# Side-chain swaps in a minibinder against proline–tRNA ligase

The target was proline–tRNA ligase.

Target sequence: MSITKVKEYFKSFGIEGKVIELEQSSATVELAAAAIGCEPERIAKTLSFLVDGKGILIVVAGDAKIDNRKYREEFHEKAKMIPADGVEAIIGHAPGGVCPFGINEEVDVYLDISIKLFSTVYPAAGSGNSAIELNITELEKYSNSKKWVDVCKGWLANE

Starting binder: NNELTPAQEVRMKRAIRDLAEINDNHEELFDEYEEFFDEAQDIQSSGAPPPIMLLQLESLVARLMKKLQ

Co-folded model of the target and the binder:
Amino acid sequence: MSITKVKEYFKSFGIEGKVIELEQSSATVELAAAAIGCEPERIAKTLSFLVDGKGILIVVAGDAKIDNRKYREEFHEKAKMIPADGVEAIIGHAPGGVCPFGINEEVDVYLDISIKLFSTVYPAAGSGNSAIELNITELEKYSNSKKWVDVCKGWLANE
Amino acid sequence: NNELTPAQEVRMKRAIRDLAEINDNHEELFDEYEEFFDEAQDIQSSGAPPPIMLLQLESLVARLMKKLQ
């Protein structure tokens, strides 16, 4: 299970006790935020794509959406979805459990500047009913992020 | 309840394949269809139970295919 892999990953850093487990999987960012007691924007979404046949993850704010023009400028191709039968094989997590922790080694992780607005954020921790509260420095470290990117829209309206 | 049946797995693969094919073939139509691909990303990143996610994705595909007619 993806949450087991994520907890094992976090155990190597001594932070497996920070994982928040919710009673139910949420169907939306808004429901997840309500269950945690935070703003929906602080629910960090992890989006998966193919770039040059390679799986990548982009971590973005809960209210952020990919901007296709910015994405193309950054990655030099349009956003391509990973085929369903390839998500777990390529990323290391099944759909619904995708997060930047405990992933396959060849997967590159990018952090979108939309999450820099917040002191802490809540990425998923391997399931639809788990999250972990991290500040930006912790997120950079534990996601083993490759770089920061600016590929989203919709989040600037809250500035 | 958190798992797909084999029949639902076939349906999930079909729904995601259909979205990917539409995405590949309609790059030039961002304004009208961008909201559908935004919705697809929201559904897949929501953490919803897989049977719920399947229904949401199938509904999205149906709505998008109807617009493309």

Every structure and every change in binding described here was computed, not measured.

## Asparagine in place of Glu27, lysine in place of Asp38

The first variant replaced two acidic binder residues, in helices 2 and 3. Neither had assignable contacts, because the starting design, the initial incumbent, had no reliable placement on the target. Predicted affinity after the swaps was reduced. The variant could not be placed either, so contacts did not explain the loss.

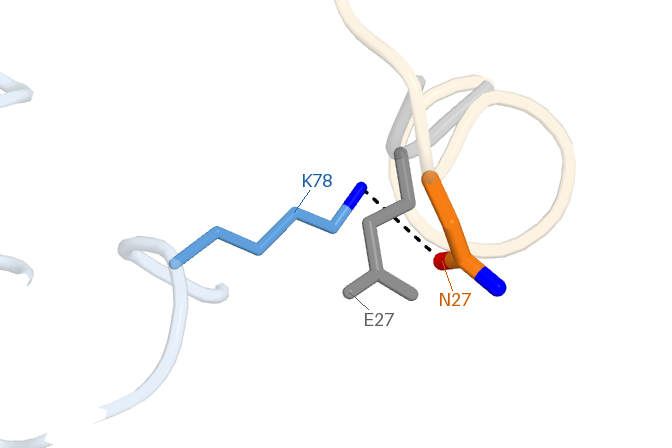
Asparagine in place of Glu27 near target Lys78, with the old binder overlaid on the new pose, the old side chain gray, the new one orange and the target blue. Only one of the repeated predictions is pictured each time, with dashes for its possible hydrogen bonds; only those that persist from model to model count as bonds in the text.

## Tyrosine in place of Asp38

Here the same helix 3 aspartate alone gave way to an aromatic ring. The model suggested that this left affinity about where it was. The binding mode remained unresolved.

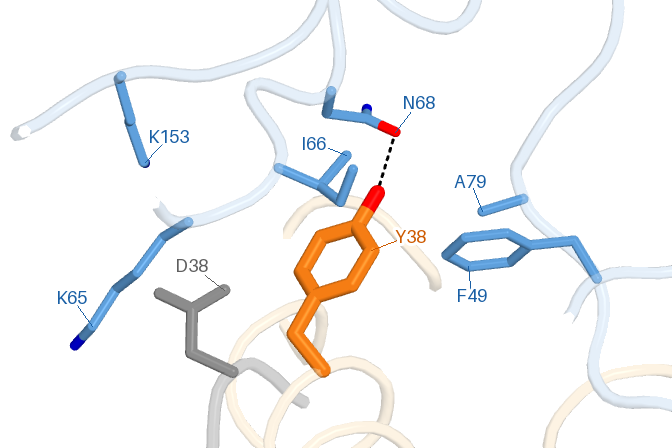
Tyrosine in place of Asp38, with target residues including Phe49, Lys65, Ile66 and Lys153.

## Isoleucine in place of Gln44, asparagine in place of Gly47

These swaps removed an amide from helix 3 and added one to the following loop. Together they weakened predicted affinity. No dependable pose emerged to show which was responsible.

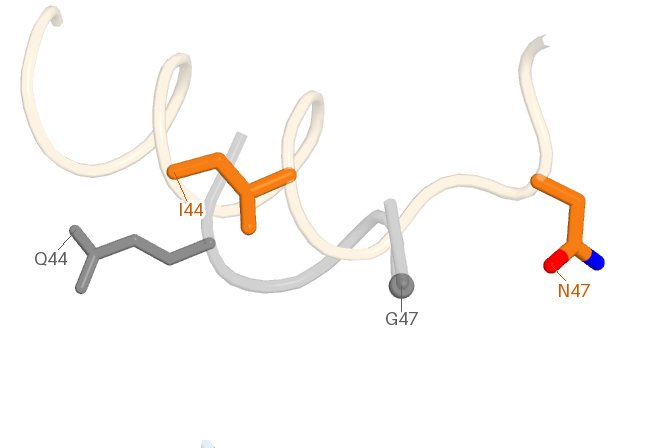
Isoleucine in place of Gln44 and asparagine in place of Gly47, with the old binder overlaid on the new pose and no target residue close enough to draw.

## Glutamine in place of Glu21

This swap neutralized a helix 1 side chain while keeping its size. Bearing it, the binder was expected to bind with roughly unchanged strength. Gln21 made no consistent contact with the target, which may be why its charge mattered little.

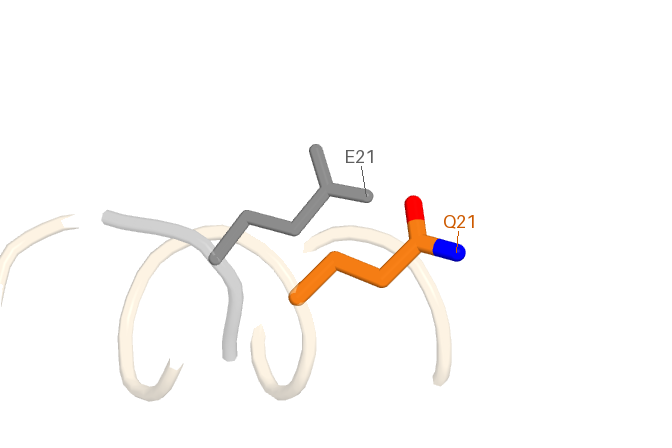
Glutamine in place of Glu21, with no target residue close enough to draw.

## Leucine in place of Glu27

A hydrophobic side chain replaced the helix 2 glutamate. The swap was essentially neutral for predicted affinity. Leu27 lay against target Lys78 and hydrogen-bonded to it through the binder backbone, a bond that needs no particular side chain.

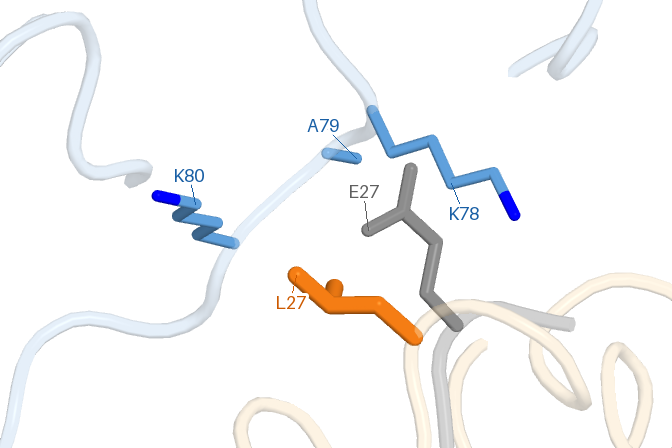
Leucine in place of Glu27 near target Lys78, Ala79 and Lys80, with the old binder overlaid on the new pose.

## Valine in place of Leu19, asparagine in place of Gln41

Two side chains, in helices 1 and 3, each lost a carbon. Once both swaps were made, the modelled interaction was about as strong as the incumbent's. Val19 rested on target Met81 and Asn41 on target Phe49, with no evident net benefit.

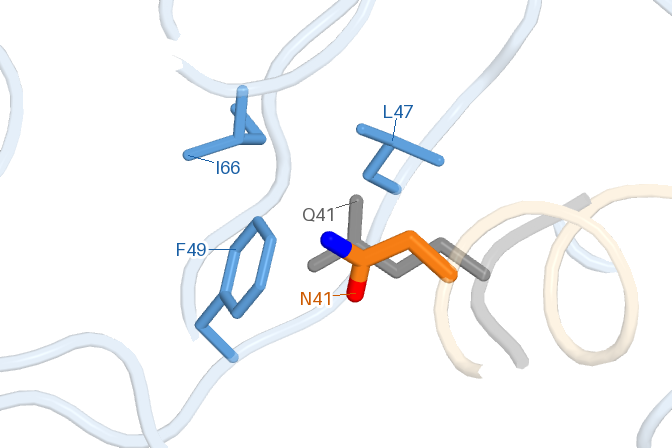
Asparagine in place of Gln41, with target Leu47, Phe49 and Ile66.

## Valine in place of Ala20, asparagine in place of Ser45

This variant enlarged small residues in helix 1 and at the end of helix 3. Computed affinity afterwards was much the same. The pose was too uncertain to assign partners to either.

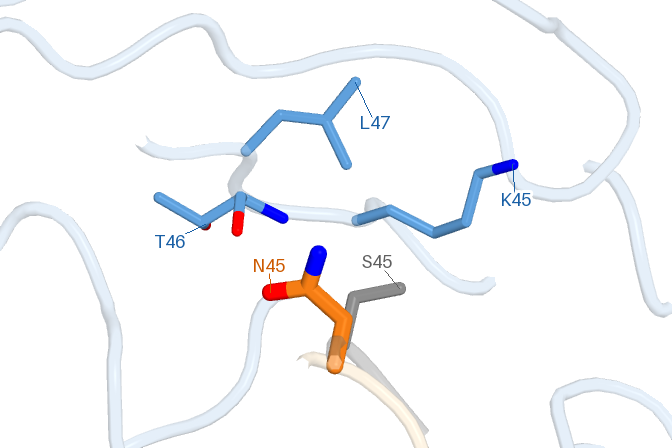
Asparagine in place of Ser45, with target Lys45, Thr46 and Leu47.

## Isoleucine in place of Glu27, leucine in place of Glu34

Glutamates in helices 2 and 3 both became aliphatic. The model put affinity lower than before. Losing two negative charges might have been unfavorable against a basic surface, but there was no trustworthy pose to support that inference.

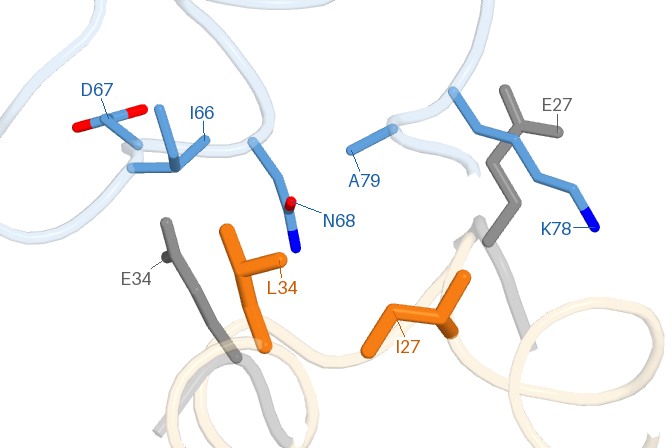
Isoleucine in place of Glu27 and leucine in place of Glu34, with target Ile66, Asn68 and Lys78 and the old binder overlaid on the new pose.

## Isoleucine in place of Asn23

A branched hydrocarbon replaced an amide late in helix 1. This left predicted affinity more or less as it was. Ile23 only grazed target Lys78 and Met81, probably burying too little surface to matter.

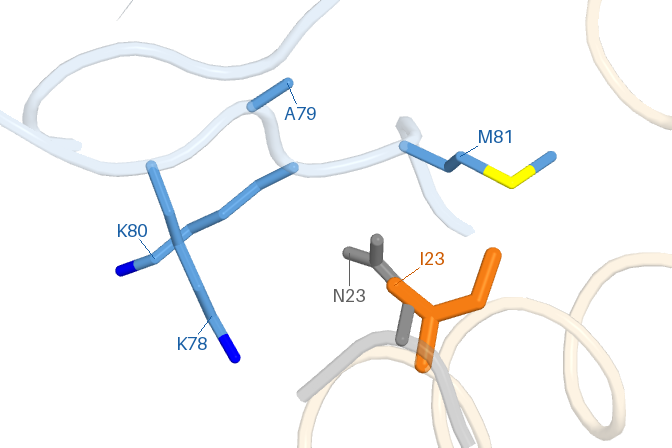
Isoleucine in place of Asn23, with target Lys78, Ala79, Lys80 and Met81.

## Serine in place of Pro49

This swap removed a backbone restraint from the loop after helix 3. With serine there, the binder was predicted to bind about as strongly as before. Its position on the target stayed uncertain.

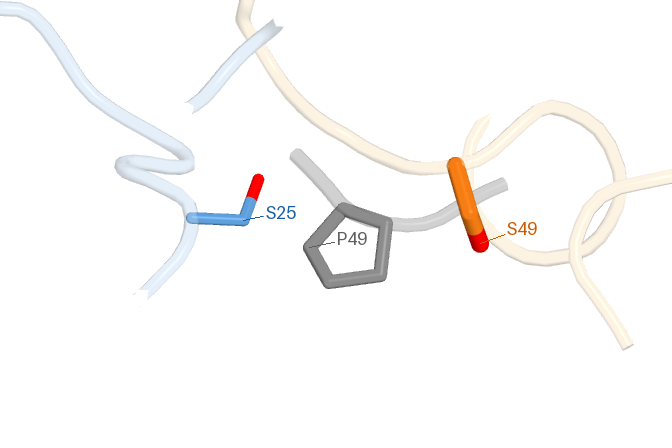
Serine in place of Pro49, with target Ser25.

## Glycine in place of Lys13

Helix 1 lost a long, positively charged side chain. The swap had little effect on computed affinity. Gly13 merely brushed target Ala84, and the starting design remained the incumbent.

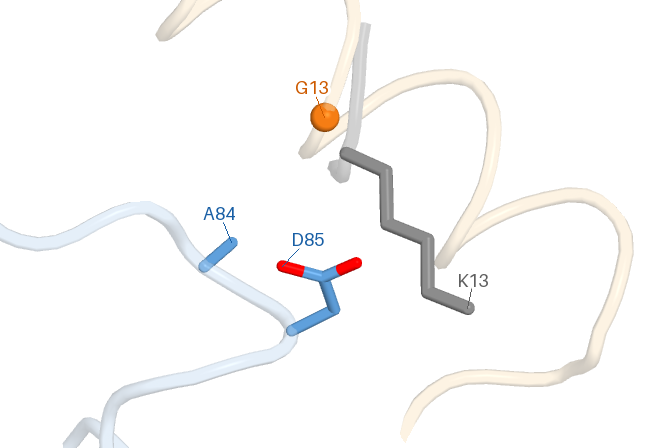
Glycine in place of Lys13, with target Ala84 and Asp85.

## Proline in place of Glu34

Glu34 sat near the start of helix 3, with no defined partner. Once proline was installed, the predicted interaction was greatly strengthened, and this variant became the incumbent.

Pro34 itself made only glancing contact with target Lys153, too little to explain the gain. The binder now had a defined pose, however, with its Asp24, Asp31 and Asp38 paired to basic target residues. Proline restricts the backbone and is often comfortable in a helix's first turn, so it may have set the junction between helices 2 and 3. Leucine here, tried alongside isoleucine at 27, had also removed the charge but offered no such restraint.

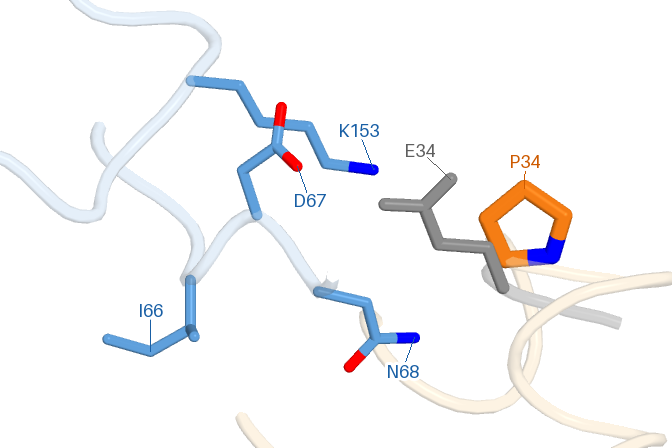
Proline in place of Glu34, with target Ile66, Asp67, Asn68 and Lys153.

## Phenylalanine in place of Asp38

In the new incumbent, Asp38 of helix 3 lay against target Lys65 and formed a salt bridge with target Lys153. Predicted affinity after the swap was sharply reduced.

Phe38 met target Ile66, while binder Asn23 and Gln41 gained packing on target Met81 and Phe49, respectively. But the ring could not replace the salt bridge. Binder Asp24 also lost target Lys80, and binder Asp31 lost target Asn68 and Arg72, suggesting that Asp38 helped hold a wider polar network in register. Tyrosine had perhaps been tolerated earlier because there was no settled interface to disturb.

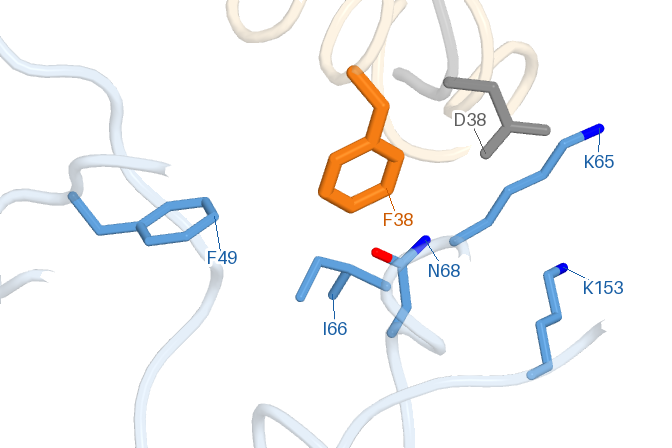
Phenylalanine in place of Asp38, with target Phe49, Lys65, Ile66, Asn68 and Lys153.

## Histidine in place of Asp31, phenylalanine in place of Ala40

Asp31 in helix 2 hydrogen-bonded to target Asn68 and formed salt bridges with target Arg72 and Lys78. Ala40 in helix 3 touched target Met81. The model suggested that the two swaps left affinity far lower, and the incumbent stood.

His31 scarcely reached target Asn68 and Arg72, while Phe40 still contacted Met81. Binder Glu27 picked up target Arg72, among other new contacts, but binder Ile16, Asp24 and Gln44 lost their respective links to target Asp85, Lys80 and Ser48. Removing a carboxylate from between basic residues was a plausible cause, as was crowding by the phenyl ring, and the variant did not separate them.

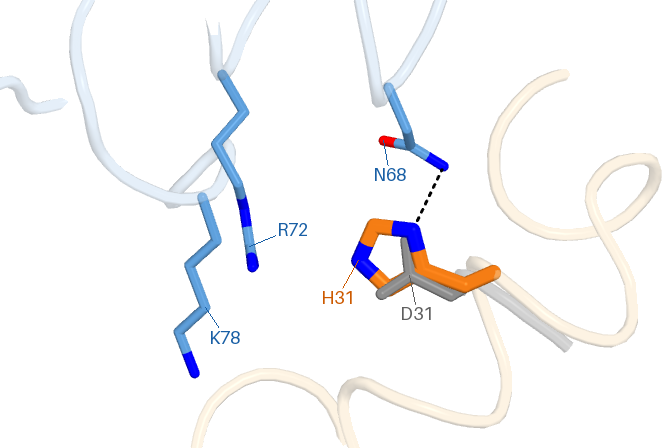
Histidine in place of Asp31, with target Asn68, Arg72 and Lys78.

## Threonine in place of Ser45

Binder Ser45, at the end of helix 3, rested against target Lys45. The threonine swap enhanced predicted affinity and was carried forward with Pro34.

Thr45 packed against target Leu47, so the added methyl group probably supplied useful nonpolar contact. Helix 1 contacts shifted too: binder Asn23 hydrogen-bonded to the backbone of target Ala79, and binder Asp24 traded its salt bridge with target Lys80 for one with Lys78, adding a backbone hydrogen bond there. Contacts from binder Ile16 to target Ala84 and from binder Phe30 to target Asn68 were lost.

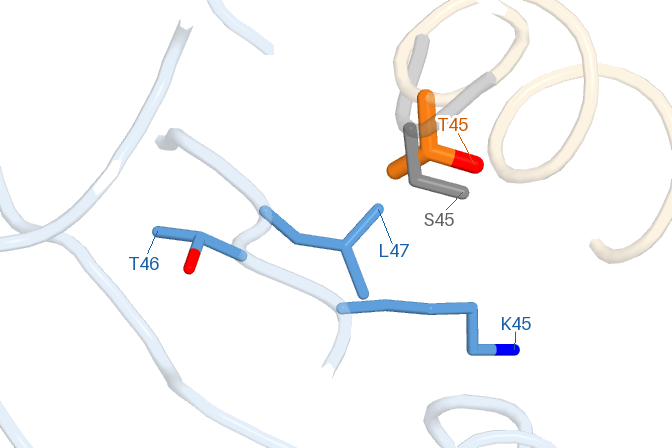
Threonine in place of Ser45, with target Lys45, Thr46 and Leu47.

## Tyrosine in place of Leu19, valine in place of Thr45

Leu19 in helix 1 had no persistent partner, whereas Thr45 sat on target Leu47. Bearing both swaps, the binder was predicted to bind more strongly, and it became the incumbent.

Tyr19 only skimmed target Met81, while Val45 packed against both Lys45 and Leu47 of the target. The adjoining binder loop also engaged: Ser46 hydrogen-bonded to the backbone of target Ala27, and the Gly47 backbone to target Ser25 and Ser26. Exchanging a hydroxyl for a methyl plausibly suited the leucine and the lysine's aliphatic stem, although neither swap was tested alone.

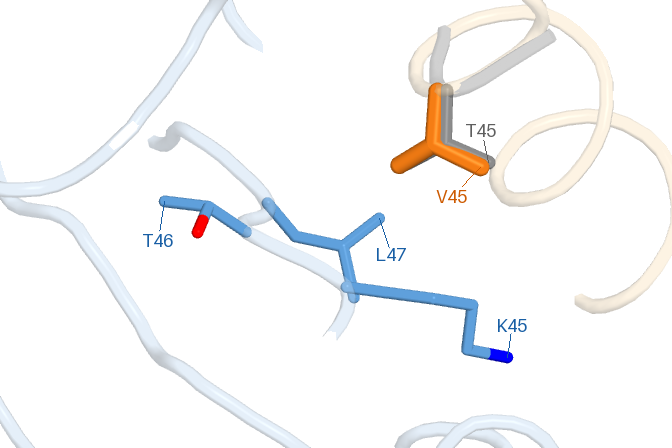
Valine in place of Thr45, with target Lys45, Thr46 and Leu47.

## Methionine in place of Gln44, glycine in place of Ser46

Gln44 in helix 3 hydrogen-bonded to the target's Ser48 side chain and its Ser48 and Ile82 backbone, while packing against target Ser48 and Met81. Loop residue Ser46 held the backbone of target Ala27. Once both were replaced, the modelled interaction was undermined, and the incumbent was kept.

Met44 touched target Met81 and Ala84 but made none of the amide's bonds, and Gly46 had only faint contacts around target Ala27. Binder Gly47 lost its backbone bonds, and binder Asp31 its bond to target Asn68. The missing amide, a looser loop or both could have accounted for the decline.

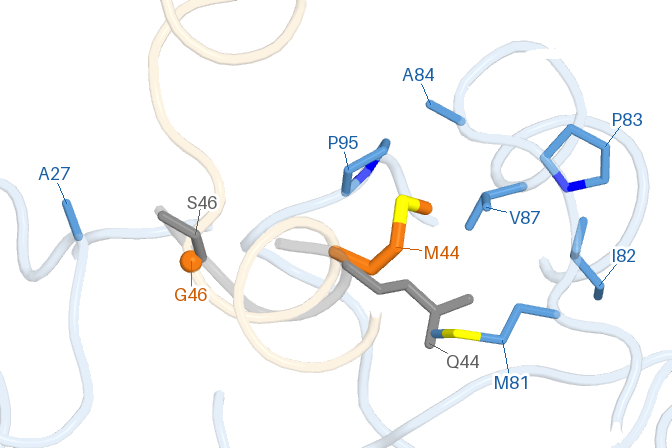
Methionine in place of Gln44 and glycine in place of Ser46, with target residues including Ala27, Met81, Ile82 and Ala84.

## The best design and what the target favored

The best design carried tyrosine in place of Leu19, proline in place of Glu34 and valine in place of Ser45. It had a confidently modelled interface and was predicted to bind far better than the start.

Final binder: NNELTPAQEVRMKRAIRDYAEINDNHEELFDEYPEFFDEAQDIQVSGAPPPIMLLQLESLVARLMKKLQ

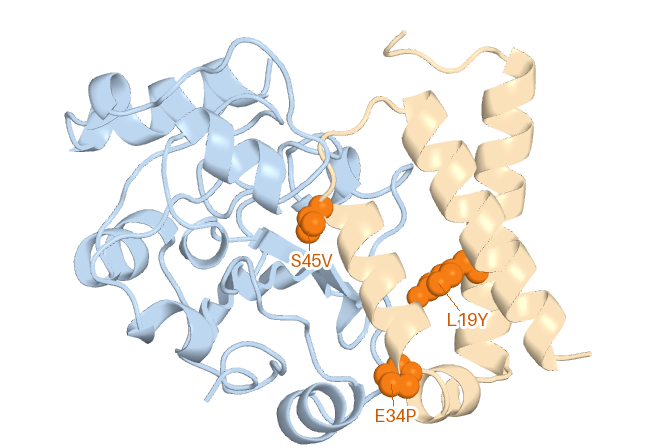
The whole final complex, with the target pale blue, the binder pale orange and the side chains that differ from the start as orange spheres.

The predictions favored acidic binder residues facing the target's basic ones: Glu27 and Asp31 at Arg72, Asp38 at Lys153, and Asp42 at Lys65. Among them, the binder's aromatic Phe37 covered target Phe49, Ile66 and Met81, while its Ile16 packed on target Pro83 and Asp85. Positions 16, 37 and 42 were never varied, so their roles rested on the structure alone. Glutamines at binder positions 41 and 44 combined packing with hydrogen bonds to the target backbone, and binder Asn23 and Asp24 tied helix 1 to the target loop around Lys78.

The clearest predicted preference was for proline at binder position 34, probably for shape more than contact. The models also favored a small, branched side chain at 45 against target Leu47, followed by a Ser46–Gly47 loop able to hydrogen-bond to target residues 25 to 27. They argued against an aromatic ring at 38 once the pose was established and, from paired swaps only, against removing the acid at 31, adding bulk at 40 or giving up the hydrogen-bonding side chains at 44 and 46.